Client: One serine on a helix of this target is ringed by hydrogen-bonding side chains from both chains of my antibody Fv. The target is a DUF3558 domain-containing protein from Amycolatopsis, possibly just one domain.

Its sequence is: MDPCSLLDPADRSTAGLNVLGVAKEINGARACDWTVPATFGVTITVDERNGLADLEVARKTATKTKVGGRDALKVADKKAADGTCAVLLGMGEKASVQIDVSNTNFTDTPLACERAVTVAGLAEPKLP

My starting design is: VH: EVQLVESGGGLVQPGGSLRLSCAASGFSILGYAMHWVRQAPGKGLEWVAAISAIMGVTYYADSVKGRFTISADTSKNTAYLQMNSLRAEDTAVYYCSRETSIEGFAVWGQGTLVTVSS VL: DIQMTQSPSSLSASVGDRVTITCRASQDIYKYVAWYQQKPGKAPKLLIYSASNLYSGVPSRFSGSRSGTDFTLTISSLQPEDFATYYCQQYNVYPYTFGQGTKVEIK

Here is the predicted structure of the unmutated complex.
């Protein structure tokens, strides 16, 4: 599954990401990275080897949630206040998708989480 | 019914300013990219600006960058185009439009005319 | 910026004729082309999106196709209400860009 294909042009417009995504590989998993200069960045990583239960996540930073009825985890360290947030989407028991957001305003973690949930909501309908 | 209604057009001298409004009903502008597209009399369509209100991000055509500002007030469900340092070549009908992930620009307002003339 | 080169600039045709309008993108934009109809004094109206998908409520005589960076709008049997100007538009990346338009006149 190509992570760069999880956001259509209109999804990118809604997400404020109307820039070209850059394909990457992160620890053997395919990823796509969008950077909006001076504003924020988004990385979507497709992990075909690890479901939500397989991922090591700092326990105090994770909250169980739903995105479009799909099991998800929202991950942020509000005490670190580093302007980052991730949403992890389950793809069955053996695979997952991770959406990471980082803001240039390093103290606005709530905004990073709002952005991460928004991107996750746009990508989720594309998943099996 | 989904609708967009532009307002705020009029006659203005070069160097002047106007603010256009795009009032939306039947949907929340928070969930969509909102755009301004203009058409000079007898000419084709030109994309002007876009905003993602939920993400707080804006984009502009080079022809208006630094002079125009797109914004949104989600509590009023309205997008705006602040136009400063207006030039004769900015004379056009200004349309707002909503973009969705699968339909391009399916929803347009009726347009509002801006005339920049001395 | 992506240039959309539309042709012809104008045409005259009779009711019942098959009409073909083309656009060429200056670089790859995949299938992210829309076609619009605009009548005098009115906002543009979406006909086709994603190169070939008919928008809801648009008559089936309208169709779109893609071959690489070449895109085509076809009206299979021109009707009197099809007098209008037609625009293609790429929406792959900002700035979104339009073709210059094709004015269709009914004889």

Consultant: That serine is S13. I number each chain sequentially, marking the heavy chain H: and the light chain L:, with target residues unprefixed. Every structure here, and every gain or loss in binding, is a computational estimate rather than a measurement.

Client: The first trial pairs H:M34I with H:Y59T. H:M34 has no stable target contact, while H:Y59, in CDR-H2, rests against G16 and hydrogen-bonds to its backbone. Should this be considered a gain-of-binding variant?

Consultant: Yes, the predicted gain is large, and it becomes the baseline. H:I34 makes no lasting contact either, but H:T59 lies against N18 and hydrogen-bonds to it. A short, branched hydroxyl side chain may suit this loop, though an internal effect of H:M34I could contribute.

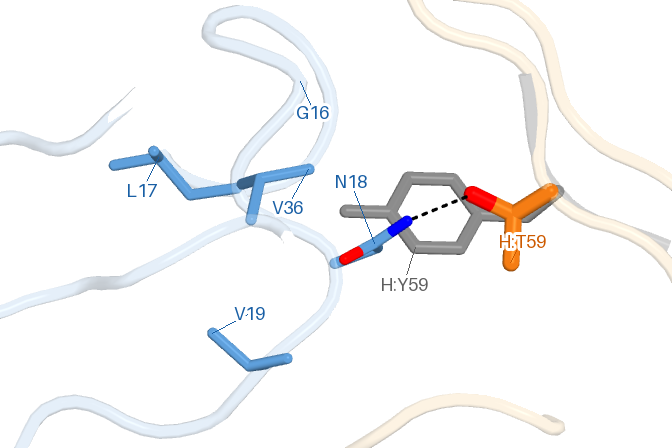
H:Y59T near G16 and N18, with the old side chain gray, the new one orange and target residues blue. Each close-up shows one of several predicted models, with close polar atoms joined by dashes; the text follows the consensus of the predictions, so the two can differ.

Client: What is the net effect of H:Y32H with H:T59Y? H:Y32 only grazes T14, and H:T59 holds N18.

Consultant: A large predicted loss. H:H32 still grazes T14, and the tyrosine returns to G16, giving up N18, although L:N92 gains a hydrogen bond to R12. That supports threonine at H:59 without isolating its effect.

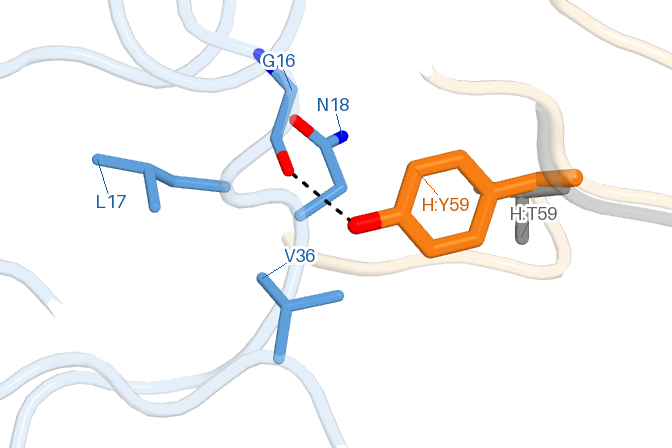
H:T59Y beside G16 and N18.

Client: In CDR-H3, H:T100 just brushes A10. Tighter or looser binding after H:T100A?

Consultant: Looser, as modelled. Alanine brushes A10 too, and H:I102 now meets D8. The contacts don't explain the drop.

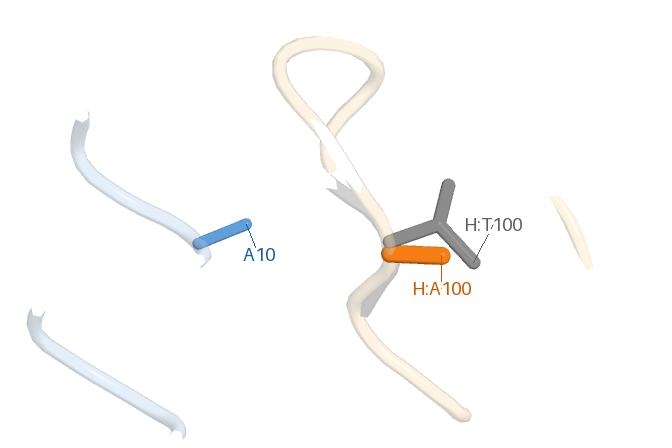
H:T100A near A10.

Client: H:E99 sits against A10 and hydrogen-bonds to S13. Does H:E99P gain binding?

Consultant: No, it is predicted to lose heavily. Proline hardly reaches S13, and L:Y96 also loses its bond there. New hydrogen bonds, from H:H35 to S13, L:N92 to R12 and L:Y94 to the N18 backbone, don't compensate. Removing the carboxylate probably matters, and proline may also distort the loop.

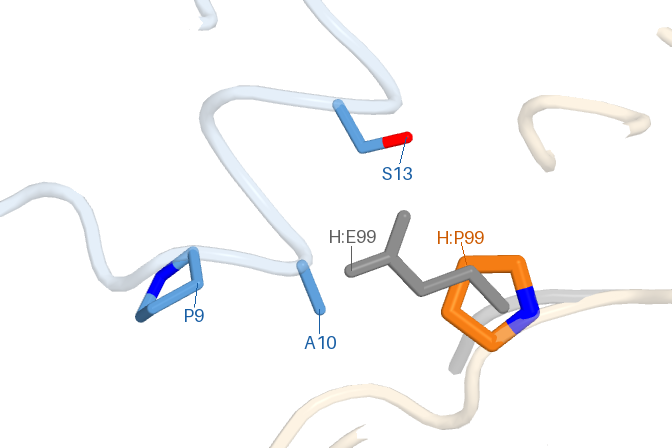
H:E99P with P9, A10 and S13.

Client: What is the net effect of H:G31K plus H:T59S? The glycine skims T14, and the threonine bonds to N18.

Consultant: A large computed loss, with no reliable binding pose. Serine keeps a hydroxyl but lacks threonine's methyl, while lysine adds bulk and charge to CDR-H1. Either could be responsible.

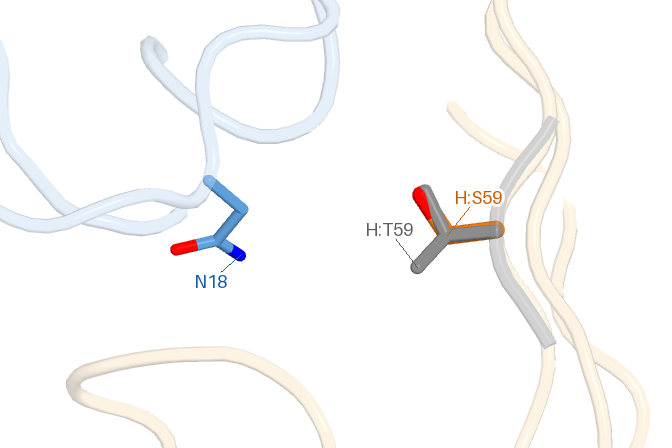
H:T59S and N18.

Client: H:I54 leans on T118. Tighter or looser after H:I54S?

Consultant: Looser, by prediction. Serine leaves T118 and makes only glancing contact with T14. It is probably too small and polar to replace isoleucine against that helix.

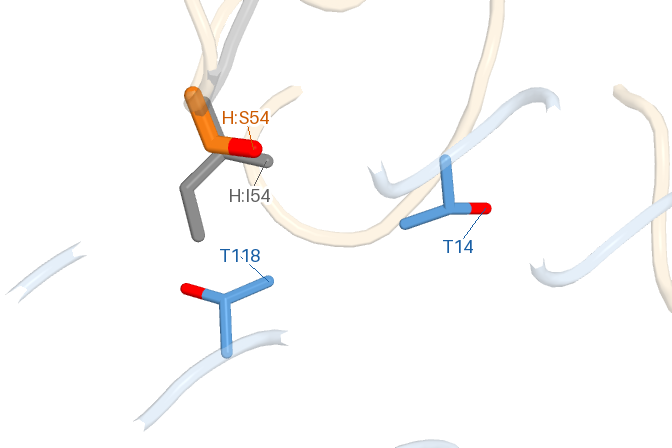
H:I54S with T14 and T118.

Client: Take H:Y32K, H:E99D and L:Y32F together. H:Y32 grazes T14, H:E99 engages A10 and S13, and L:Y32 lies against P9. Is this a gain-of-binding variant?

Consultant: No, predicted binding falls sharply, and the pose is uncertain. Aspartate keeps the charge but might fall short of S13. This trial can't separate that from the tyrosine replacements.

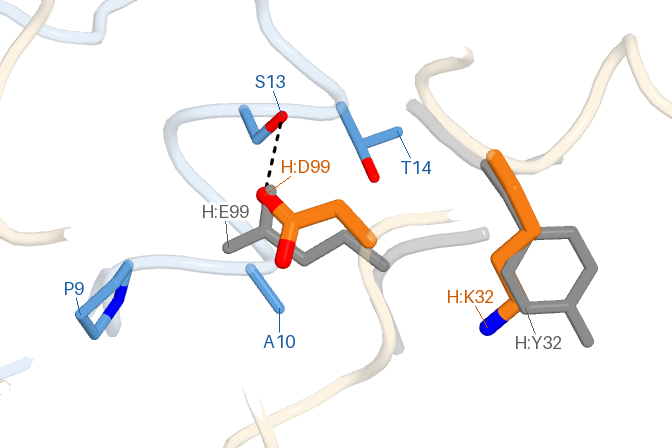
H:E99D and H:Y32K with P9, A10, S13 and T14.

Client: What is the net effect of H:G31S, H:S52N and H:I54V? H:G31 skims T14, H:S52 hydrogen-bonds to the T14 backbone, and H:I54 contacts T118.

Consultant: A large predicted loss, without a trustworthy pose. Asparagine could crowd the serine's space, and valine offers less reach, but no mutation can be blamed individually.

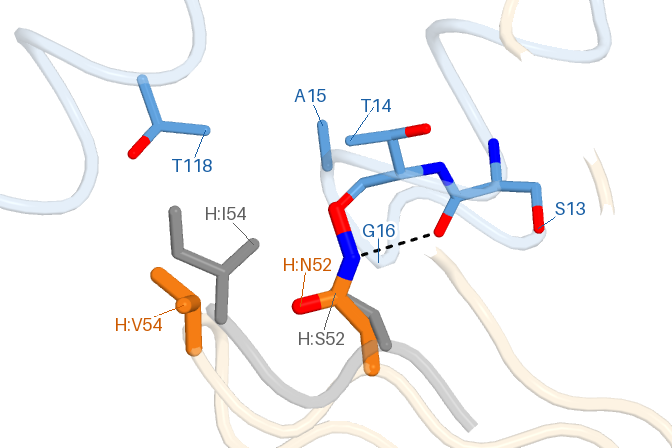
H:S52N and H:I54V near T14 and T118.

Client: H:S101 lightly touches D8, A10 and D11. Tighter or looser after H:S101H?

Consultant: Much looser, as modelled. Histidine makes a backbone-to-backbone hydrogen bond with A10, while H:I102 meets D8, L:N92 bonds to R12 and L:V93 reaches V19. However, H:T59 loses N18 altogether. Accommodating the ring may disturb that distant contact.

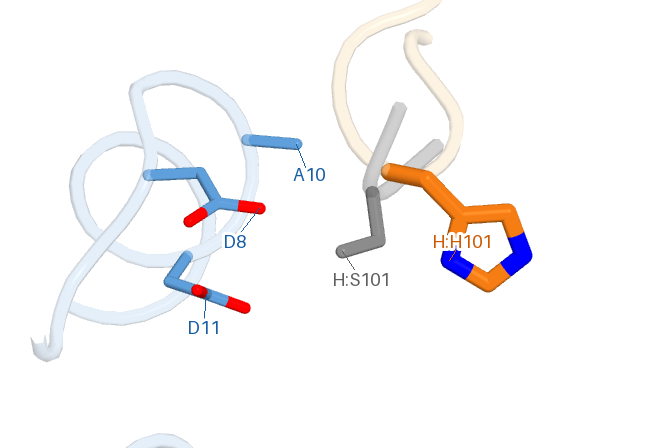
H:S101H with D8, A10 and D11.

Client: Does H:G31S with H:E99F gain binding? Again, the glycine skims T14 and the glutamate engages A10 and S13.

Consultant: No, the computed loss is large, and no dependable pose emerges. Phenylalanine's ring cannot replace the hydrogen bond to S13, a plausible cause, though H:G31S is untested alone.

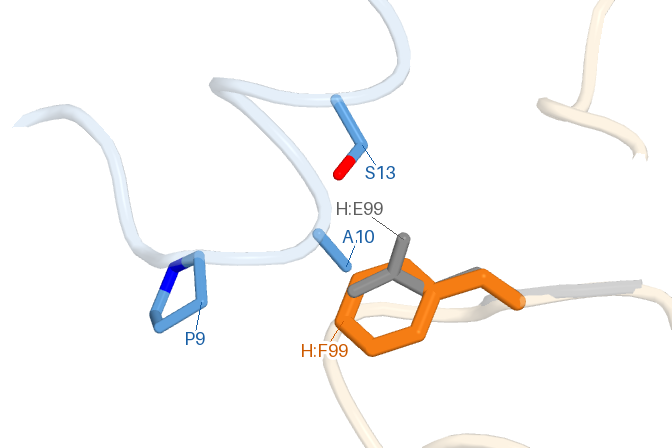
H:E99F laid onto the baseline pose, with P9, A10 and S13.

Client: What is the net effect of H:T100A, H:S101R and L:Y96T? H:T100 brushes A10, H:S101 lightly touches D8, A10 and D11, and L:Y96 hydrogen-bonds to S13.

Consultant: A predicted net gain, so all three enter the baseline. H:R101 forms a salt bridge with D11, H:A100 still brushes A10, and L:T96 has no stable contact. H:E99 adds a hydrogen bond to the A10 backbone, and L:N92 adds one to R12.

Arginine is longer, more flexible and more reliably charged than histidine, which may suit this acidic patch. Since H:T100A alone is unfavorable, the salt bridge is an attractive explanation, but L:Y96T could also help.

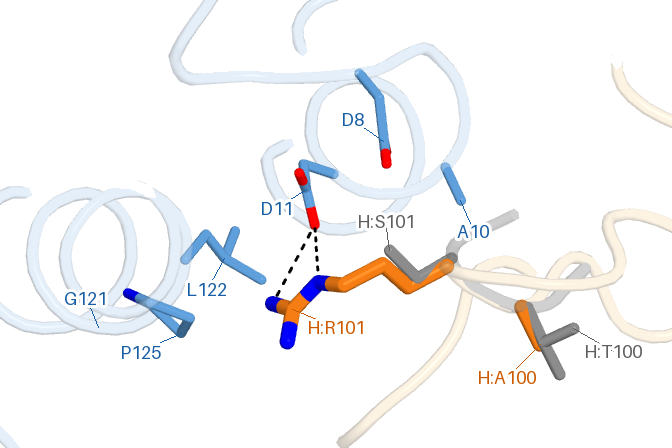
H:S101R and H:T100A near A10, D11 and L122.

Client: In CDR-L1, L:Y32 lies against P9. Tighter or looser after L:Y32S?

Consultant: Far looser, by prediction, with no convincing pose. Aromatic rings stack well against proline, and serine probably leaves that surface uncovered.

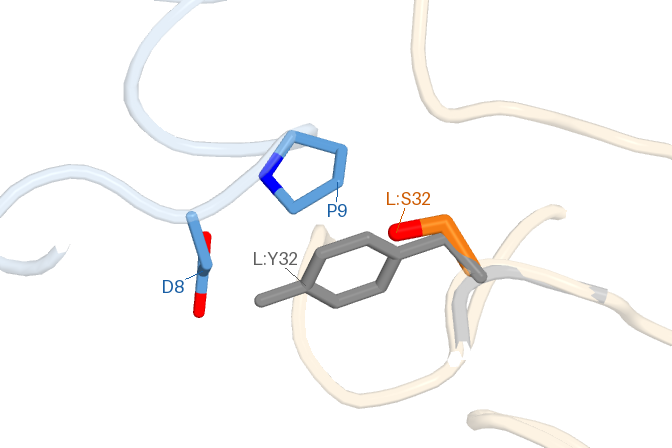
L:Y32S laid onto the baseline pose, beside D8 and P9.

Client: H:M55 nestles among A15, F40, R115 and T118, and its backbone hydrogen-bonds to R115. Is H:M55L a gain-of-binding variant?

Consultant: No, the predicted loss is large, and the pose moves. Leucine keeps A15 and T118 and meets E114, but loses F40 and R115. Contacts from H:A33 to S13 and H:I54 to T118 disappear, as does the H:T59 hydrogen bond to N18. L:V93 gains V19 and L:Y94 a backbone bond with N18. The pocket seems to need methionine's unbranched reach, beyond mere hydrophobicity.

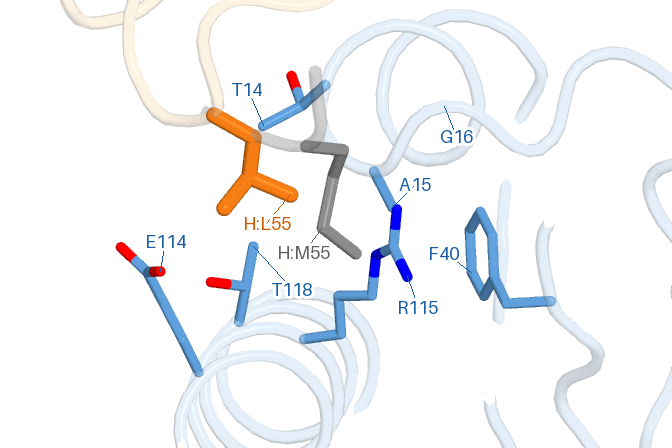
H:M55L among A15, F40, E114, R115 and T118.

Client: H:I102 has no lasting target contact in the baseline. What is the net effect of H:I102D?

Consultant: A computed net gain, and the mutation is carried forward. Yet the aspartate sits near the negative D8, and H:R101 now approaches the positive K126. Both pairings should repel, so these contacts don't explain the improvement.

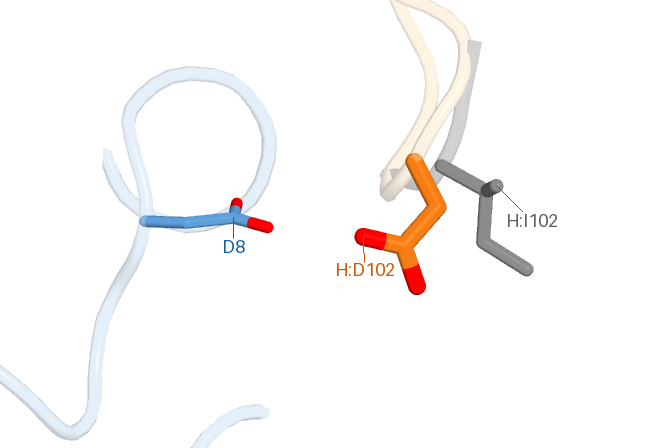
H:I102D beside D8.

Client: H:A33 sits against S13, and H:A100 brushes A10. Tighter or looser after H:A33Y with H:A100F?

Consultant: Much looser, as predicted, with no reliable pose. Aromatic rings in place of these methyl groups may crowd the helix, though either alone might be tolerated.

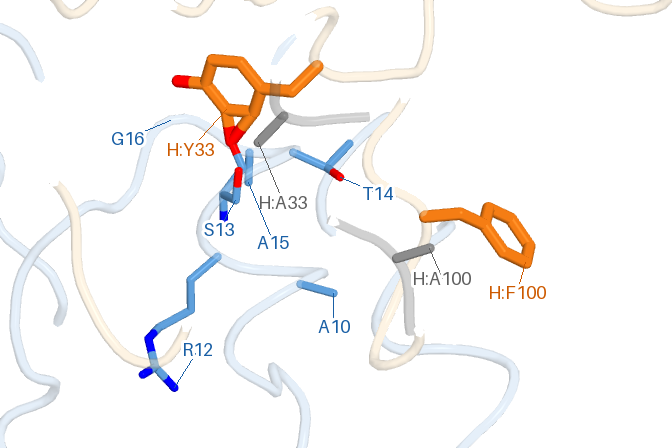
H:A33Y and H:A100F near A10 and S13.

Client: Which design is best overall?

Consultant: The one carrying H:M34I, H:Y59T, H:T100A, H:S101R, H:I102D and L:Y96T. It is predicted to bind far better than the start, with a confidently modelled interface in which H:R101 also hydrogen-bonds to the L122 backbone.

Its sequence is: VH: EVQLVESGGGLVQPGGSLRLSCAASGFSILGYAIHWVRQAPGKGLEWVAAISAIMGVTTYADSVKGRFTISADTSKNTAYLQMNSLRAEDTAVYYCSREARDEGFAVWGQGTLVTVSS VL: DIQMTQSPSSLSASVGDRVTITCRASQDIYKYVAWYQQKPGKAPKLLIYSASNLYSGVPSRFSGSRSGTDFTLTISSLQPEDFATYYCQQYNVYPTTFGQGTKVEIK

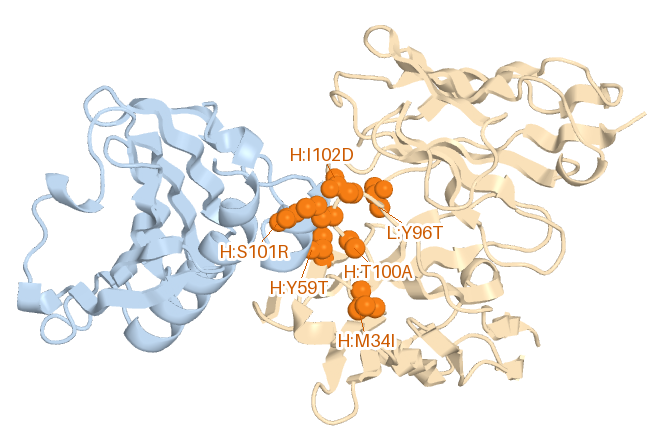
The whole final complex, with the target pale blue, the binder pale orange and side chains that differ from the start as orange spheres.

Client: So what does this target want from a binder?

Consultant: Along the helix around S13, the predictions favor an aromatic L:Y32 against P9 and glutamate at H:99 bonding to S13 and the A10 backbone. L:Y91 on P9, L:N92 on R12, L:Y94 on S13 and the small H:A33 and H:S52 complete that surface, though none is tested alone. The L:Y96 bond to S13 appears dispensable.

Beside it, they favor flexible methionine at H:55 reaching F40 and R115, and hydrophobic isoleucine at H:54 against T118. Threonine at H:59 for N18 and arginine at H:101 for D11 both arrive in favorable combinations. Aspartate at H:102 is favored for unclear reasons.

They argue against serine at L:32 or H:54, leucine at H:55, proline at H:99, histidine at H:101, and aromatic bulk at H:33 and H:100 together. Added contacts alone are a poor guide, since several variants that make them while losing established ones are predicted to bind less well.